Q: What is the target, and where does the binder sit?

A: It is a WbqC family protein from a Bacteroidales bacterium. A 69-residue minibinder lies across a patch of helices and loops rich in aromatic and acidic side chains. All structures and binding outcomes here are computed predictions, not measurements.

Q: Here is the target: MSSKTILLSTAYLPPVPYMSALLSADKFFIEAHETYLKQTYRNRCVILSANGPLPLVIPVIKPKGNHTSITEVIIDYSTNWNRNHWRAIESAYRKSAYFDFIADMLMPFYQNRFYTLWELNNQLLMAILDFLESPVKIHFTSEYQKIAPEWVMDFRYTISPKAKMPVTGLPATLPYFQVFEFRFGFTPNLSVIDLLFNEGLMARETLRIKDKG

And the starting binder: SLPERYKRFFDIAKELVKEGLLDEVDEEEGKEFKKNPQKFNKFQIKTIKRLSKKKSPMEVMRLLARGKR

How do they meet?

A: Binder helix 1 forms salt bridges with target E199 and E205. Helix 3 rests against target A97, Y98 and F177, and helix 4 covers target F101, F131 and L201.

Q: In the first round, is binding gained or reduced with K34A?

A: Gained, in the prediction, so this becomes the current lead. Neither lysine nor alanine at this helix 2 position keeps in touch with the target, so the contacts don't explain the gain.

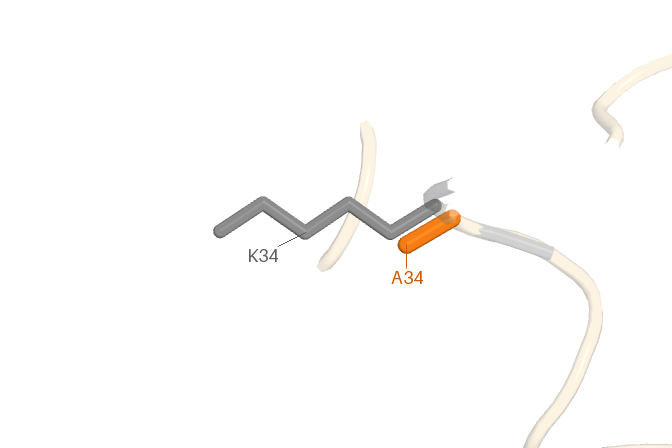
K34A has no target residue near enough to draw; close-ups show the old side chain gray, the new one orange and target residues blue. The close-ups each come from a single predicted structure, whose polar contacts are dashed; a bond that most other predictions lack is treated as absent in the text.

Q: Does F9Y make the binder stick better?

A: No, predicted binding is worse, and F9 stays. In helix 1, the phenylalanine grazes target Y98 and M202, while tyrosine grazes only Y98. An added hydroxyl may be unwelcome in these largely nonpolar surroundings.

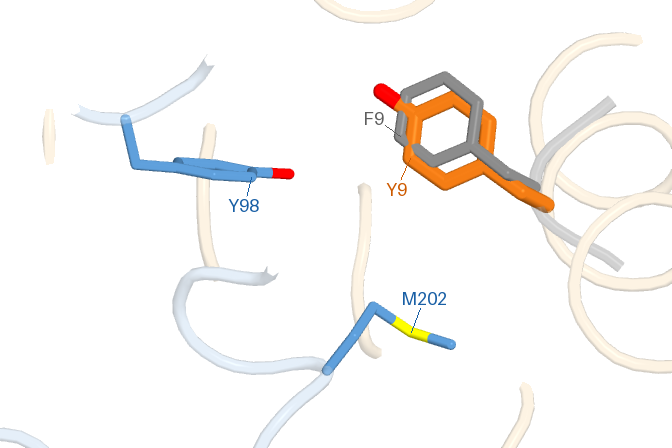
F9Y beside target Y98 and M202.

Q: Does R8K do anything to binding?

A: Yes, it is predicted to weaken it, so the lead is unchanged. Lysine preserves this helix 1 salt bridge to target E205 and adds contact with M202, but binder F40 loses target F177. That indirect loss may be the cost.

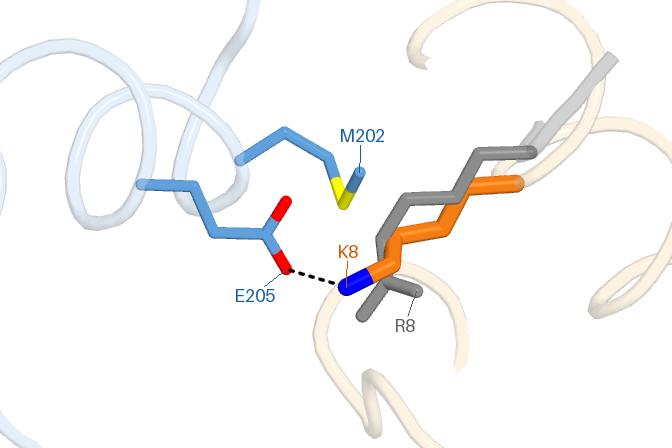
R8K beside target M202 and E205.

Q: Would you expect I45R to destabilise the complex?

A: Yes, the modelled complex is less stable, so I45 remains. This helix 3 isoleucine rests on target A97. Arginine also reaches target K95, possibly bringing positive charges too close, and binder F40 again loses target F177.

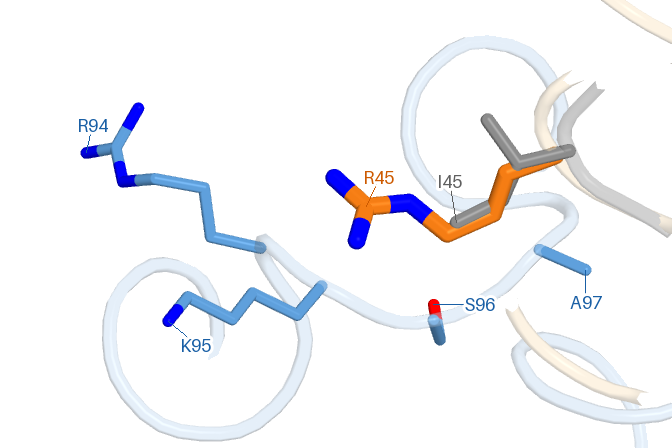
I45R with target R94, K95, S96 and A97.

Q: Is binding gained or reduced with R5K/R8K/K42E?

A: Predicted binding is gained, and all three mutations enter the current lead. In helix 1, K5 keeps arginine's salt bridge to target E199 and hydrogen bond to T206, and trades a bridge to E205 for a hydrogen bond to the P175 backbone. Binder K8 still pairs with target E205, while position 42 in helix 3 has no lasting contact either way. Since R8K alone is unfavorable, the benefit presumably comes from the other mutations or the combination.

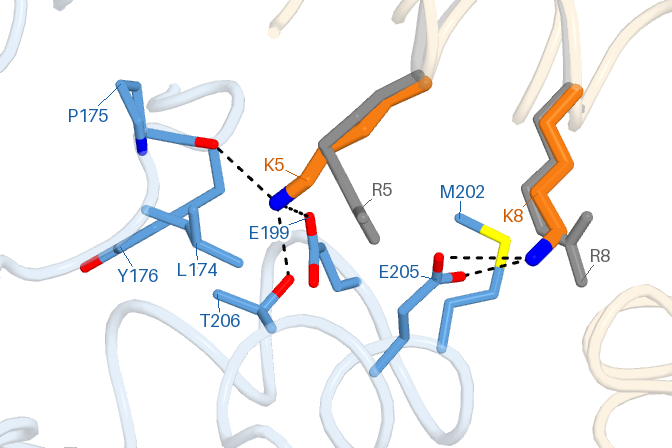
R5K/R8K with target P175, E199, E205 and T206.

Q: Does E24S help the binder hold on?

A: Yes, it improves computed binding and is carried forward. This loop position has no persistent target contact before or after, so the reason is unclear.

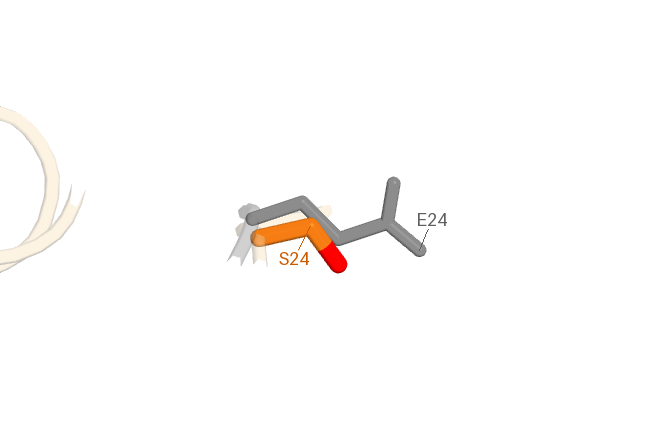
E24S, with no target residue close enough to show.

Q: Does L2F/K8R have any effect on binding?

A: Yes, it weakens predicted binding, and neither mutation is kept. Binder L2 in helix 1 lies against target P175 and Y176, and phenylalanine extends to F177 and E181 as well. R8 retains the bridge to target E205, but binder P37 loses target E181. The larger ring may compete with helix 3 for that surface, though the two mutations aren't separated.

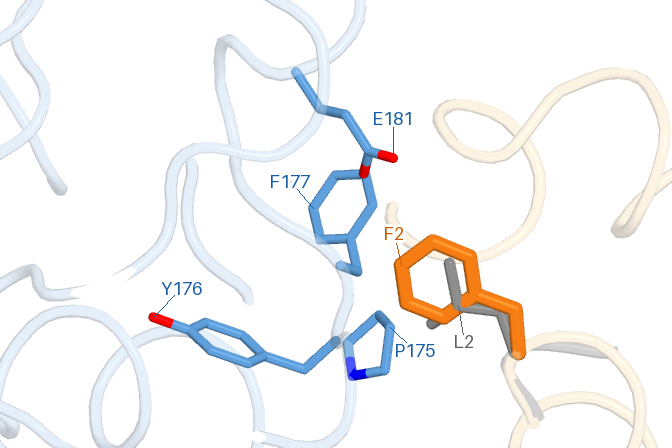
L2F with target P175, Y176, F177 and E181.

Q: Would K8S/N41Q/T47Q destabilise the complex?

A: Yes, a large loss of stability is predicted, so the lead stands. Serine at position 8 gives up the salt bridge to target E205. In helix 3, Q41 keeps asparagine's hydrogen bond to the target K95 backbone and its contact with F177, and position 47 has no steady partner either way. Binder P37 loses target E181, and binder Q38 loses target F177 and V179. Both the missing charge and a disturbed helix 3 could contribute.

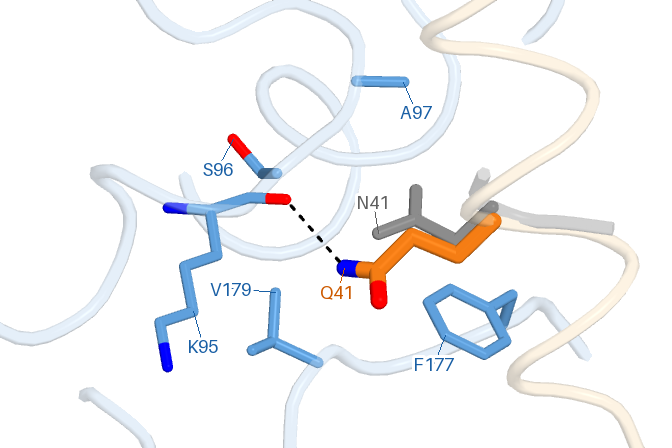
N41Q with target K95, A97, F177 and V179.

Q: Is binding gained or reduced with K5I?

A: Greatly reduced, by prediction, so K5 stays. Isoleucine cannot make lysine's polar bonds to target P175, E199 and T206, and only brushes the surface. Binder K8 picks up target M202, while binder P37 loses target E181. Position 5 appears to need a positive hydrogen-bond donor.

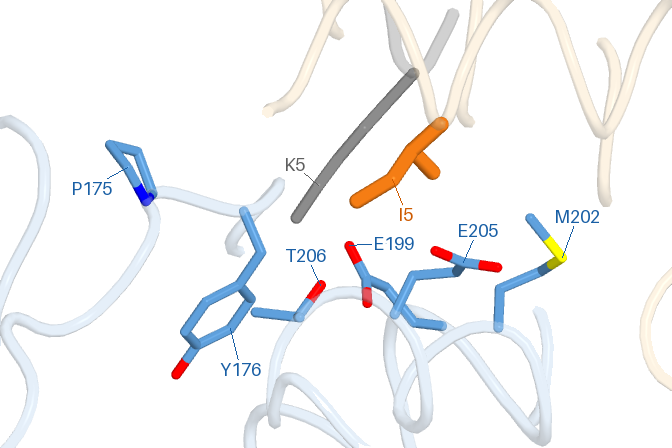
K5I with target P175, E199, M202, E205 and T206.

Q: Does I48R make the binder stick better?

A: No, modelled binding is far worse, and the mutation is dropped. In helix 3, isoleucine nestles against target A97, Y98 and F101. Arginine keeps F101 and hydrogen bonds to the A97 backbone but leaves Y98, and binder P37 loses target E181. The new bond probably cannot repay the cost of putting a charge on a hydrophobic patch.

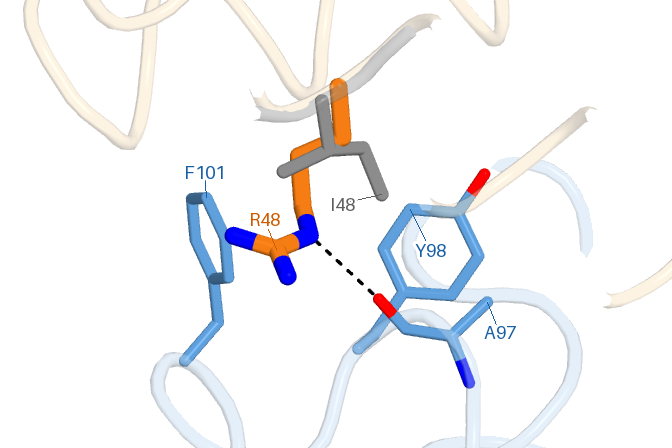
I48R with target A97, Y98 and F101.

Q: Does P37H/R69H change binding at all?

A: Yes, predicted binding falls sharply, and the lead is retained. Binder P37 in helix 3 sits against target F177 and E181, while the loop residue R69 just grazes target D211. The variant cannot be placed reliably, so its contacts are unknown and neither mutation can be singled out.

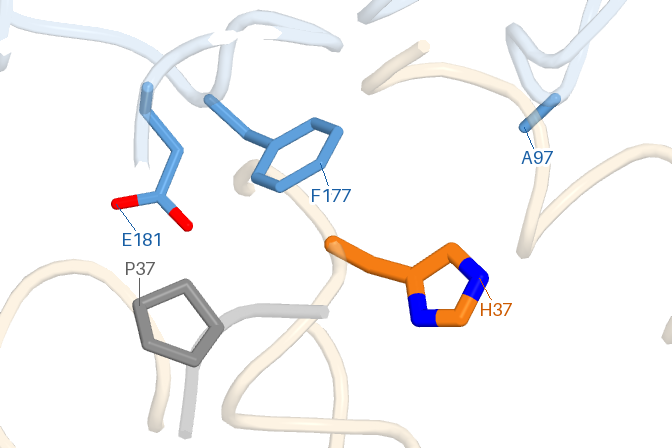
P37H, laid onto the earlier design's pose, with target A97, F177 and E181.

Q: Would you expect F9K to destabilise the complex?

A: Yes, the complex is expected to be much less stable, so F9 remains. Lysine exchanges a light touch on target Y98 for contact with M202, while binder P37 loses target E181 and binder Q38 loses target F177. Together with F9Y, this suggests that position 9 prefers a nonpolar side chain, perhaps to support the binder's own fold.

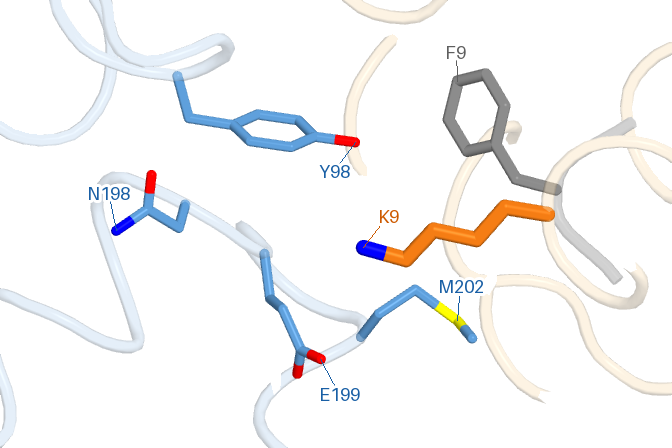
F9K with target Y98, N198, E199 and M202.

Q: Is binding gained or reduced with N41T/M61W?

A: Heavily reduced in the prediction, and both are discarded. Binder N41 bonds to the target K95 backbone and touches F177, while M61 in helix 4 fits among target Y98, F101, F131, G200 and L201. Threonine may be too short or tryptophan too bulky, but the variant has no dependable modelled placement to settle this.

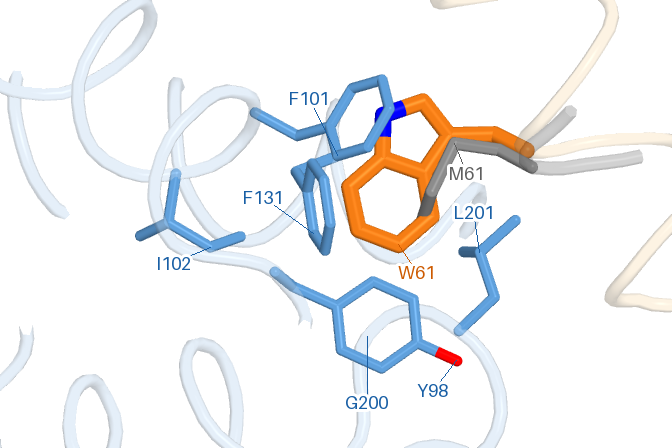
M61W among target Y98, F101, F131, G200 and L201.

Q: Does I48F/R69S give the binder a better grip?

A: Yes, predicted binding improves, making this the current lead. Of isoleucine's partners, F48 keeps only target Y98, but binder M58 in helix 4 now meets target F101, F131 and E133. S69 loses arginine's faint contact with target D211. Repacking around the aromatic patch may explain the gain, though neither mutation is tried alone.

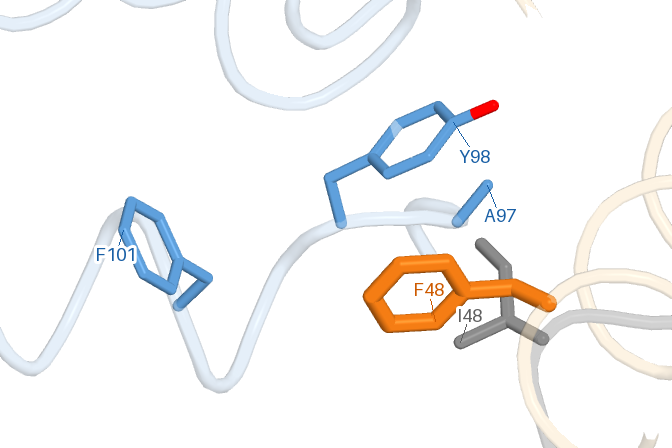
I48F with target A97, Y98 and F101.

Q: Does K5E/K8R do anything to binding?

A: Yes, it severely weakens computed binding, so both lysines stay. E5 loses the bonds to target P175, E199 and T206 and puts a negative charge beside E199. Binder R8 keeps the bridge to target E205, and binder R62 gains target L201. Charge reversal is the likelier cause, consistent with K5I.

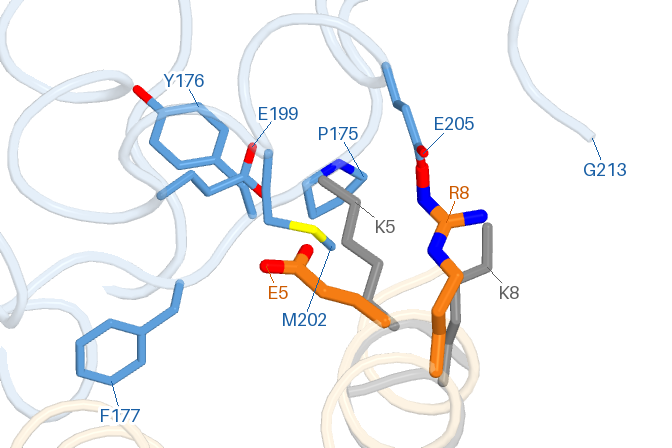
K5E/K8R with target P175, E199, M202 and E205.

Q: Would F48S destabilise the complex?

A: Yes, predicted stability drops, and F48 is kept. Serine leaves target Y98 and only skims A97. New hydrogen bonds from binder N41 to the target A97 backbone and from binder S69 to target D211 apparently don't replace the ring's packing.

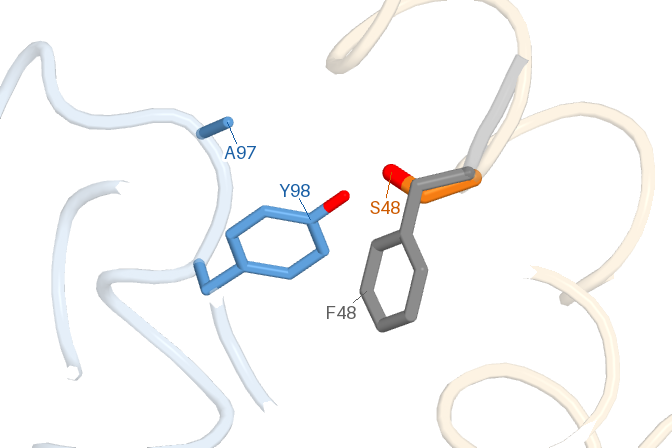
F48S beside target A97 and Y98.

Q: Which design is best overall?

A: The one carrying R5K/R8K/E24S/K34A/K42E/I48F/R69S. It is predicted to bind far better than the start, with a confidently modelled interface.

Its sequence is: SLPEKYKKFFDIAKELVKEGLLDSVDEEEGKEFAKNPQKFNEFQIKTFKRLSKKKSPMEVMRLLARGKS

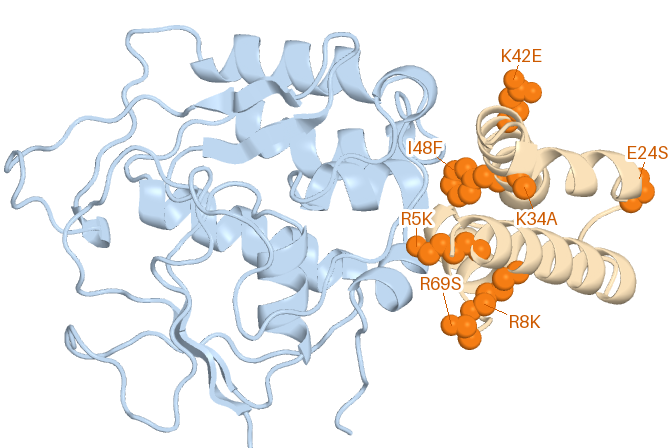
The final complex, with the target pale blue, the binder pale orange and side chains that differ from the start as orange spheres.

Q: What does this target want from a binder?

A: The predictions favor positive side chains at binder positions 5 and 8, facing target E199 and E205, with phenylalanine at 9. They favor hydrophobic residues at 45 and 48 against target A97 and Y98, and the best design lays M58 and M61 over target F101, F131 and L201. It also retains P37, Q38 and N41 around target F177, the latter two bonding to the target backbone, although these positions are never varied alone.

The predictions disfavor a nonpolar or acidic residue at 5, more polarity at 9, arginine at 45 or 48, and serine at 48. Extra contact at one position is no guarantee of better predicted binding, especially when helix 3 loses its hold around target F177 and E181.